Side-chain substitutions in an antibody Fv against a helix-turn-helix protein

The target is a helix-turn-helix type 11 domain-containing protein from Gammaproteobacteria.

Target sequence: MGNHAWVERDDLMIFFLCKFGVENSPLSKQEIADKIGVSLGSVSYRIGNFNAINGVGSATNFAKLSLKVHEQYSNFSIQKLKAIAFT

Starting Fv, with its heavy and light chains each numbered sequentially: VH: QVQLQQPGSELVRPGASVKLSCKASGYTFTRHYIHWVKQRPGQGLEWIGNIFTRSRITNYNEKFKRKATLTVDTSSNTAYMELSSLTSEDSAVYFCTVRGGQYWGQGTSVTVSS VL: DVVMTQTPLSLPVSLGDQASISCRSSQSVLRGNGDYFLHWYLQKPGQSPKLLIYKASNRASGVPDRFSGSGSGTDFTLKISRVEAEDLGVYFCSQNDYSSLTFGGGTKLEIK

Folding the sequences together gives this model.
């Protein structure tokens, strides 16, 4: 497993999963991992970073990119975010 | 230790506005949503809206979009909710809560009285 | 909109009884890592709500082990194995996401 440089599109897919759930996602968690080029474990860790923004439980640090994605897209509708993240 | 400090009560006249405060301590203020919740006497909990304190992005329950305005002052770690055009229907306890309901203020009892 | 339906509305018990409270969501509350963002609170008279159970089954700090949460999908349950006098009050379930925080209608636990 090599290091992956996360980009906005990667984090948009992750943010979609956190906000709208896997059942509304065009891609499974594994398919998202494959598309980004990271392990399933890396996807799960990134999901945990986003959930810390509005989660109950232990605080975690989150990446500056993830915070930026949250701030820019948190008010997007499911249809608008889906189009941006997955097409 | 996370604390959300709210004044105990506010007495206001019909038609006026009131600005309720929620002063936070014990966590990084700019990293979390603050939610506001209404509870009338003997009633359940009714979500009003939230604000992400860093970006000031707000989300409102449609019922409260024309009633409540949420703001923050990051220099004093304080969230505010302004309620406008007050009527007797606005007499309630108003809570602030953070981290999706993990920590709650003690609530401000608002009484709208002629 | 996620609607939370809670039953029963009132639950009279004797001290030492087992109590069970149901919460159903109109949509899945499952989030990315297999966590259900469904939470339980107790509100005692004159107090703010206090978190009991978060993410369906995790006890909050200081909550006795007689409280337990379970469920999956859209159906969730709070159980109290042996009701004590300090358990009196109104129990709420909730769900949250980034854009909302939605509550059930409440269940009043009453000691006979």

All structures and effects on binding described here come from computed models of the complex, not from measurement.

With the starting design as the baseline, heavy Y33→V/light D97→S lowers predicted affinity for the target. Heavy Y33, in CDR-H1, lies against target N54 and H70 and hydrogen-bonds to the histidine, while light D97, in CDR-L3, bonds to target N54 through its backbone. Valine has neither the reach nor the hydroxyl of tyrosine, but the variant cannot be placed reliably on the target, and this pair alone does not show which substitution is responsible.

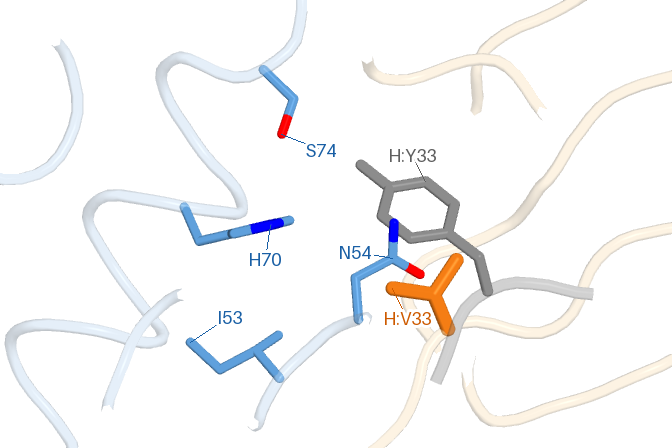
Heavy Y33→V beside target I53, N54, H70 and S74, with the old side chain gray, the new one orange and target residues blue. Only one of the repeated predictions is pictured each time, with dashes for its possible hydrogen bonds; the discussion ignores those that don't recur across predictions.

The predicted outcome of light R31→Y/N33→F is a loss of binding. In the starting CDR-L1, light R31 only grazes target C18, whereas light N33 fits against target S44 and I47 and hydrogen-bonds to the S44 backbone. A phenyl ring cannot make that bond and needs more room. This is a plausible cost, although the two substitutions are not separated and their new contacts are uncertain.

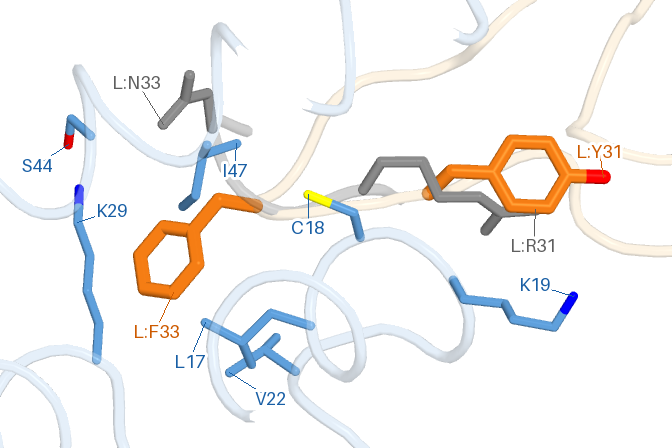
Light R31→Y/N33→F with target L17, C18, K19, V22, K29, S44 and I47.

After heavy Q102→F, the modelled affinity is about the same. The CDR-H3 glutamine touches target V56 and hydrogen-bonds to the backbone of target G57; phenylalanine keeps only the V56 contact. Elsewhere, light Y54 leaves target V56 while CDR-L1 gains bonds to target E23 and K29, so gains and losses may cancel. The substitution is not kept.

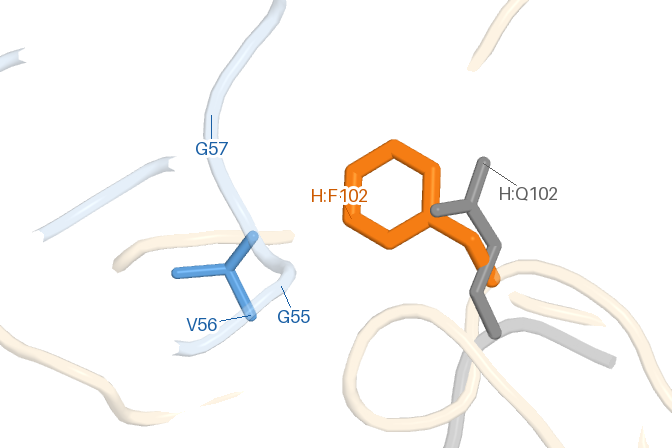
Heavy Q102→F beside target G55, V56 and G57.

Measured against the starting design's prediction, light D97→S keeps computed affinity near baseline. The backbone bond to target N54 disappears, and serine finds no lasting partner. Light Y98 loses some packing, while light R31 and N33 gain hydrogen bonds to target N51. Since this substitution is tolerated alone, the first variant's loss probably involves heavy Y33→V, by itself or in combination.

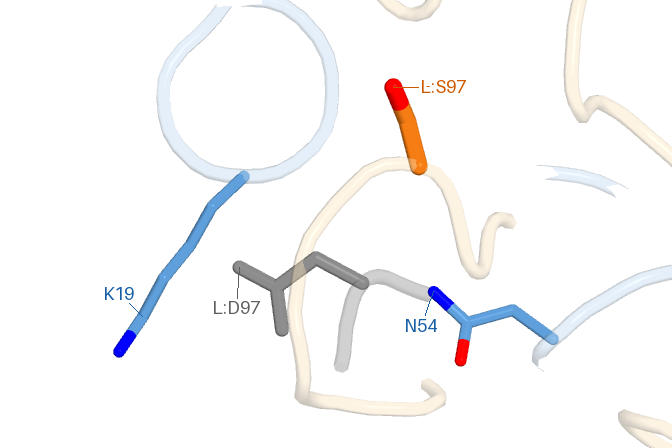
Light D97→S with target K19 and N54.

The expected outcome of heavy R31→F/light Y98→A is weaker binding. Heavy R31, in CDR-H1, rests on target F62. Light Y98, in CDR-L3, nestles among target F15, C18, K19, I53, N54 and H70 and hydrogen-bonds to the backbone of target F50. Alanine could fill little of that space, which makes it the likelier cause, but the variant yields no dependable model of the complex and the heavy substitution may contribute.

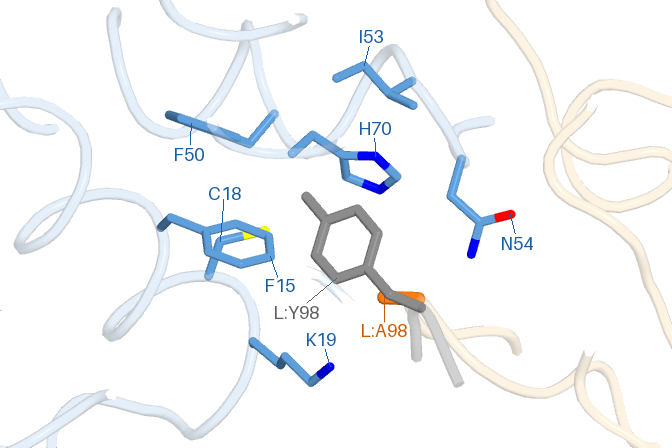
Light Y98→A among target F15, C18, K19, F50, I53, N54 and H70.

After heavy I57→F, predicted affinity is essentially unchanged. This CDR-H2 side chain trades contact with target E71 for contact with target S74 and N75, and heavy R54 also stops packing against E71. The larger ring seems to relocate contact along a polar surface without improving it. The starting design remains the best design so far.

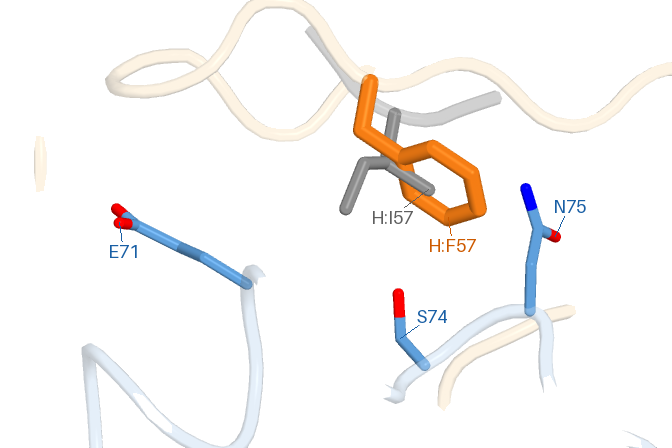
Heavy I57→F with target E71, S74 and N75.

Relative to that baseline, heavy Y33→E/R54→Y greatly raises predicted affinity. Glutamate keeps a hydrogen bond to target H70 while giving up the ring's packing. In CDR-H2, heavy R54 lies against target L67 and forms a salt bridge with target E71, whereas its replacement only brushes E71. The surrounding loop engages differently: heavy S55 bonds to target E71, heavy N59 bonds to target N75, and heavy F52 exchanges target I53 and L67 for S74. The benefit may come from this resettling, though neither substitution can be credited alone. Both are carried forward.

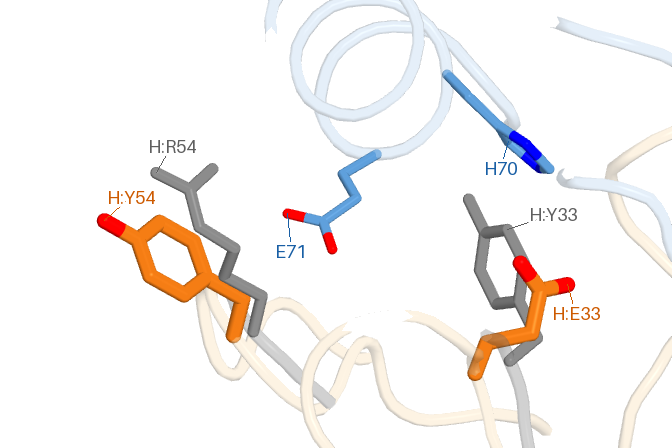
Heavy Y33→E/R54→Y near target H70 and E71, with the old binder laid onto the new pose.

The computed outcome of heavy G100→E/light Y98→V is a large loss of binding. In the best design so far, heavy G100 of CDR-H3 sits just within reach of target N54 and V56, and light Y98 retains its broad packing, now with a hydrogen bond to target N51. No trustworthy arrangement emerges for the variant. Glutamate may crowd a close approach, valine may leave the tyrosine's site underfilled, or both.

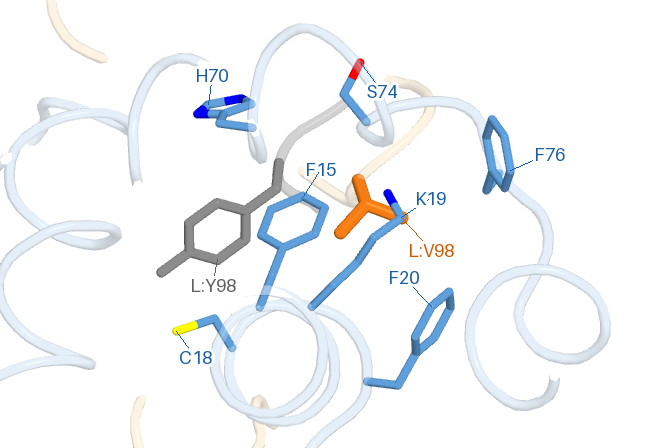
Light Y98→V, laid onto the earlier design's pose, with target F15, C18, K19, F20, H70, S74 and F76.

After light L30→Q/Y54→F, the expected affinity is much the same. Light L30, in CDR-L1, only skims target F20, G21 and E23, and glutamine makes no persistent contact. At light framework position 54, phenylalanine covers target V56 and G57 just as tyrosine does, suggesting that the hydroxyl is dispensable. Neither substitution is retained.

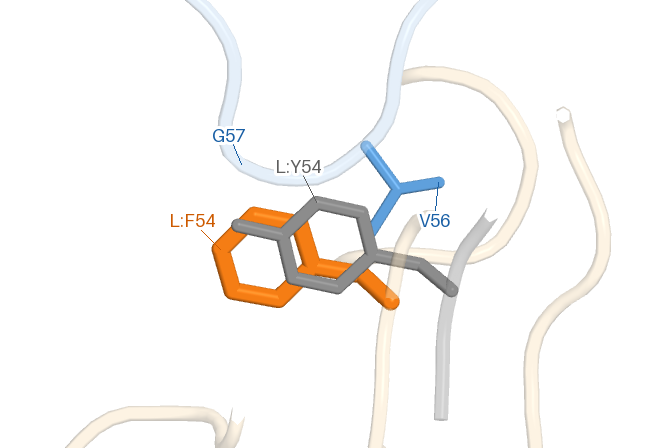
Light Y54→F beside target V56 and G57.

With the best design so far as the baseline, heavy E33→G raises predicted affinity. The hydrogen bond to target H70 goes, and glycine has no stable contact of its own. However, light F37 regains its packing against target N51, and light Y98 adds a backbone bond to target N54. Removing the side chain may spare the cost of stripping water from a carboxylate, or let neighboring loops settle. Valine, branched close to the backbone, may not have allowed the same freedom. Glycine is carried forward with heavy Y54.

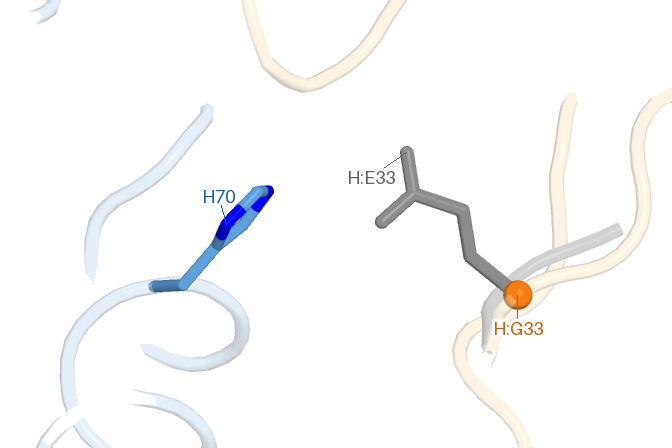
Heavy E33→G with target H70.

The modelled outcome of light N96→M/Y98→I is a steep loss of binding. Light N96, in CDR-L3, hydrogen-bonds to the backbone of target N54 and G55 and to the N54 side chain. Methionine touches both residues but makes none of these bonds. Isoleucine at light 98 still reaches target F15, K19 and H70, yet loses C18, F50 and the bond to N51. Either substitution could be costly, as each replaces directional polar bonding with nonpolar contact.

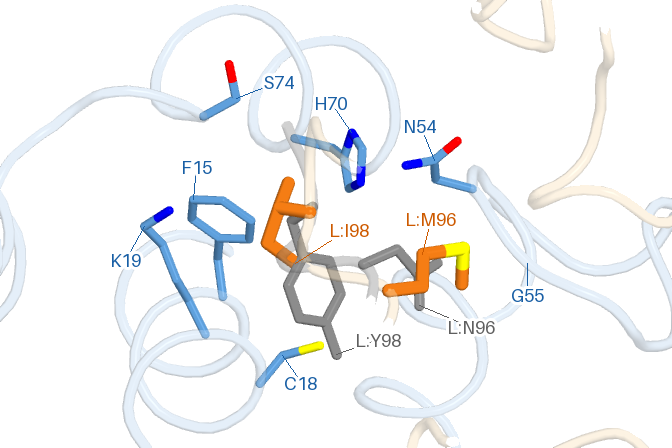
Light N96→M/Y98→I with target F15, C18, K19, N54, G55, H70 and S74.

After heavy N59→V/light F37→L, predicted affinity is much lower. Valine cannot reproduce the hydrogen bond from heavy N59 to target N75. In CDR-L1, the ring of light F37 lies across target N51 and N54, whereas leucine scarcely reaches N54. Light Y98 also loses contact with target F15. Both chains thus give up interactions, and their shares of the loss cannot be separated.

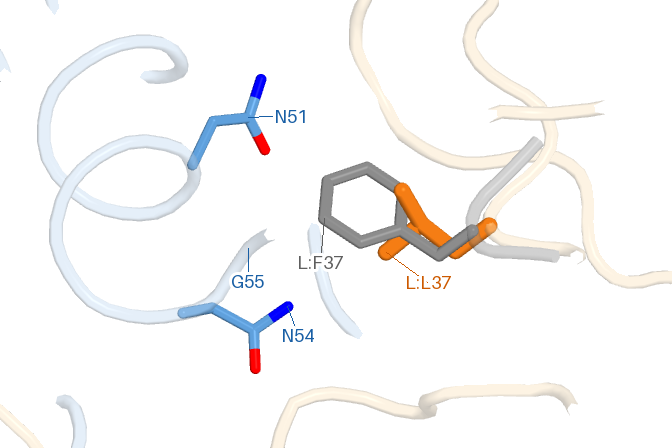
Light F37→L beside target N51, N54 and G55.

Compared with the best design so far, heavy F52→V sharply lowers computed affinity. Phenylalanine spans H70, E71 and S74 on a target helix, while valine reaches only E71. Nearby, heavy S55 loses its packing and backbone bond to target E71. This single substitution suggests that the ring both covers the helix and helps position the rest of CDR-H2.

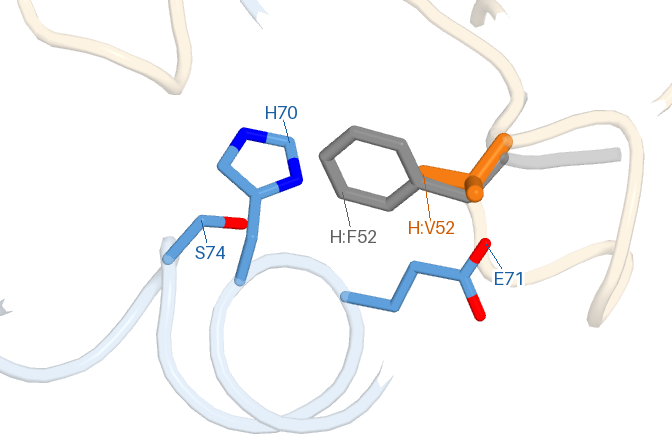
Heavy F52→V with target H70, E71 and S74.

The predicted outcome of heavy G100→A is a loss of binding. Both residues make only glancing contact with target N54 and V56, so the local contacts do not explain the result. Farther away, CDR-L1 loses packing against target C18 and S44. Glycine may permit a backbone shape or close fit that larger residues disturb, which would also agree with the earlier glutamate variant.

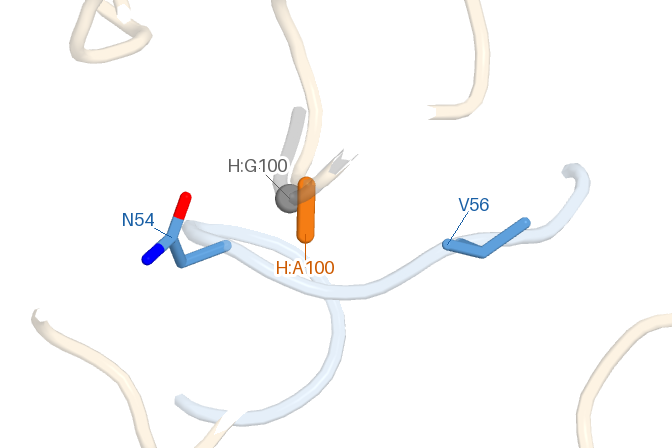
Heavy G100→A near target N54 and V56.

After heavy F52→I, the modelled affinity is far lower. Like valine, isoleucine keeps target E71 but loses H70 and S74, and the backbone bond from heavy S55 to E71 again disappears. New contacts from heavy I57 and N59 do not make up the difference. Hydrophobicity alone appears insufficient here, since neither branched side chain replaces the broad, flat ring.

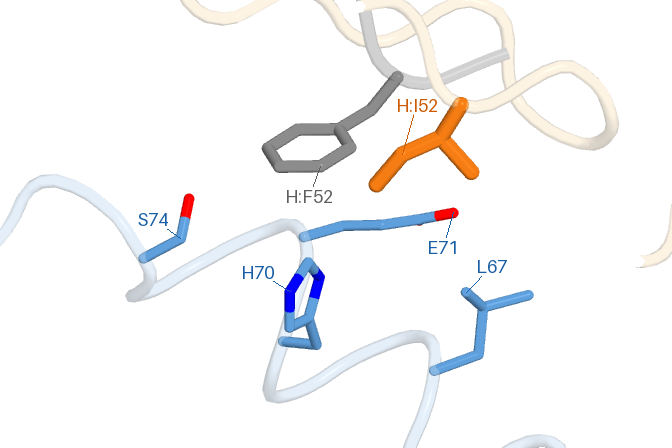
Heavy F52→I with target L67, H70, E71 and S74.

Against the best design so far, heavy S55→L keeps predicted affinity near baseline. Serine hydrogen-bonds to target E71 through both side chain and backbone. Leucine preserves the backbone bond and lies along target K68, E71 and Q72, while heavy Y54 gains a backbone bond to E71. These additions may offset the missing hydroxyl, but the substitution is not adopted.

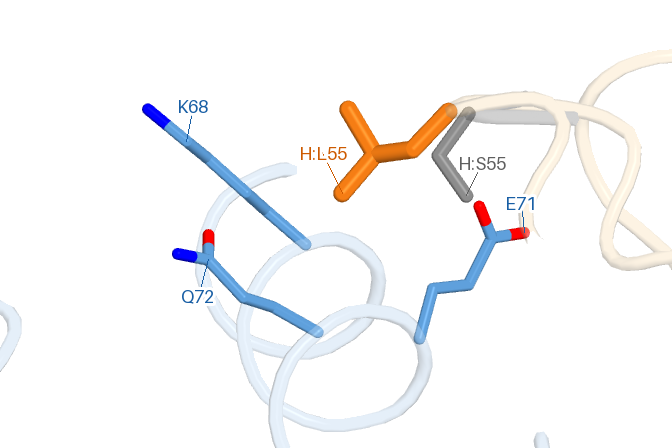
Heavy S55→L beside target K68, E71 and Q72.

The best design overall carries heavy Y33→G/R54→Y and an unchanged light chain. It is predicted to bind far better than the starting design, and its interface is modelled with confidence.

Final sequence: VH: QVQLQQPGSELVRPGASVKLSCKASGYTFTRHGIHWVKQRPGQGLEWIGNIFTYSRITNYNEKFKRKATLTVDTSSNTAYMELSSLTSEDSAVYFCTVRGGQYWGQGTSVTVSS VL: DVVMTQTPLSLPVSLGDQASISCRSSQSVLRGNGDYFLHWYLQKPGQSPKLLIYKASNRASGVPDRFSGSGSGTDFTLKISRVEAEDLGVYFCSQNDYSSLTFGGGTKLEIK

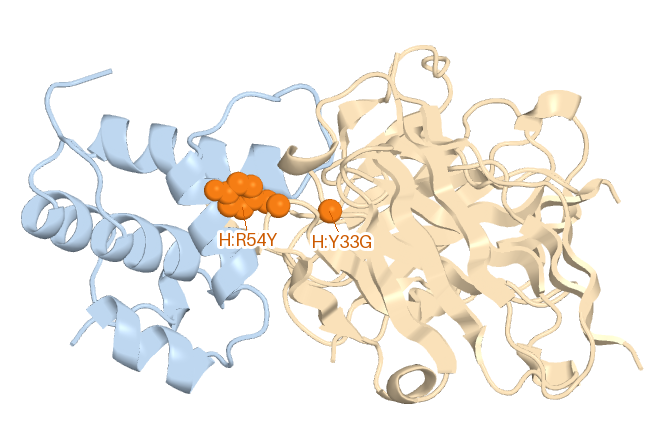
The whole final complex, with the target pale blue, the binder pale orange and the substitutions heavy Y33→G/R54→Y marked by orange spheres.

For this target, the predictions favor an aromatic ring at heavy 52, lying across target H70, E71 and S74. They also favor keeping light Y98 among target F15, C18, K19, F50, N54 and H70, light F37 over target N51 and N54, and hydrogen-bonding asparagines at light 33, light 96 and heavy 59, although the evidence for these comes from paired substitutions. Glycine is the preferred residue among those tried at heavy 33 and heavy 100. Tyrosine at heavy 54, which rests against target K64 and L67 in the final model, belongs to the favored combination, and the original salt bridge there is not required.

The models tolerate the substitutions tried at heavy 55, 57 and 102 and light 30, 54 and 97, without clear benefit. They argue against trading the central rings for smaller aliphatic side chains, replacing the bonding amides with nonpolar groups, or adding even a methyl group at heavy 100.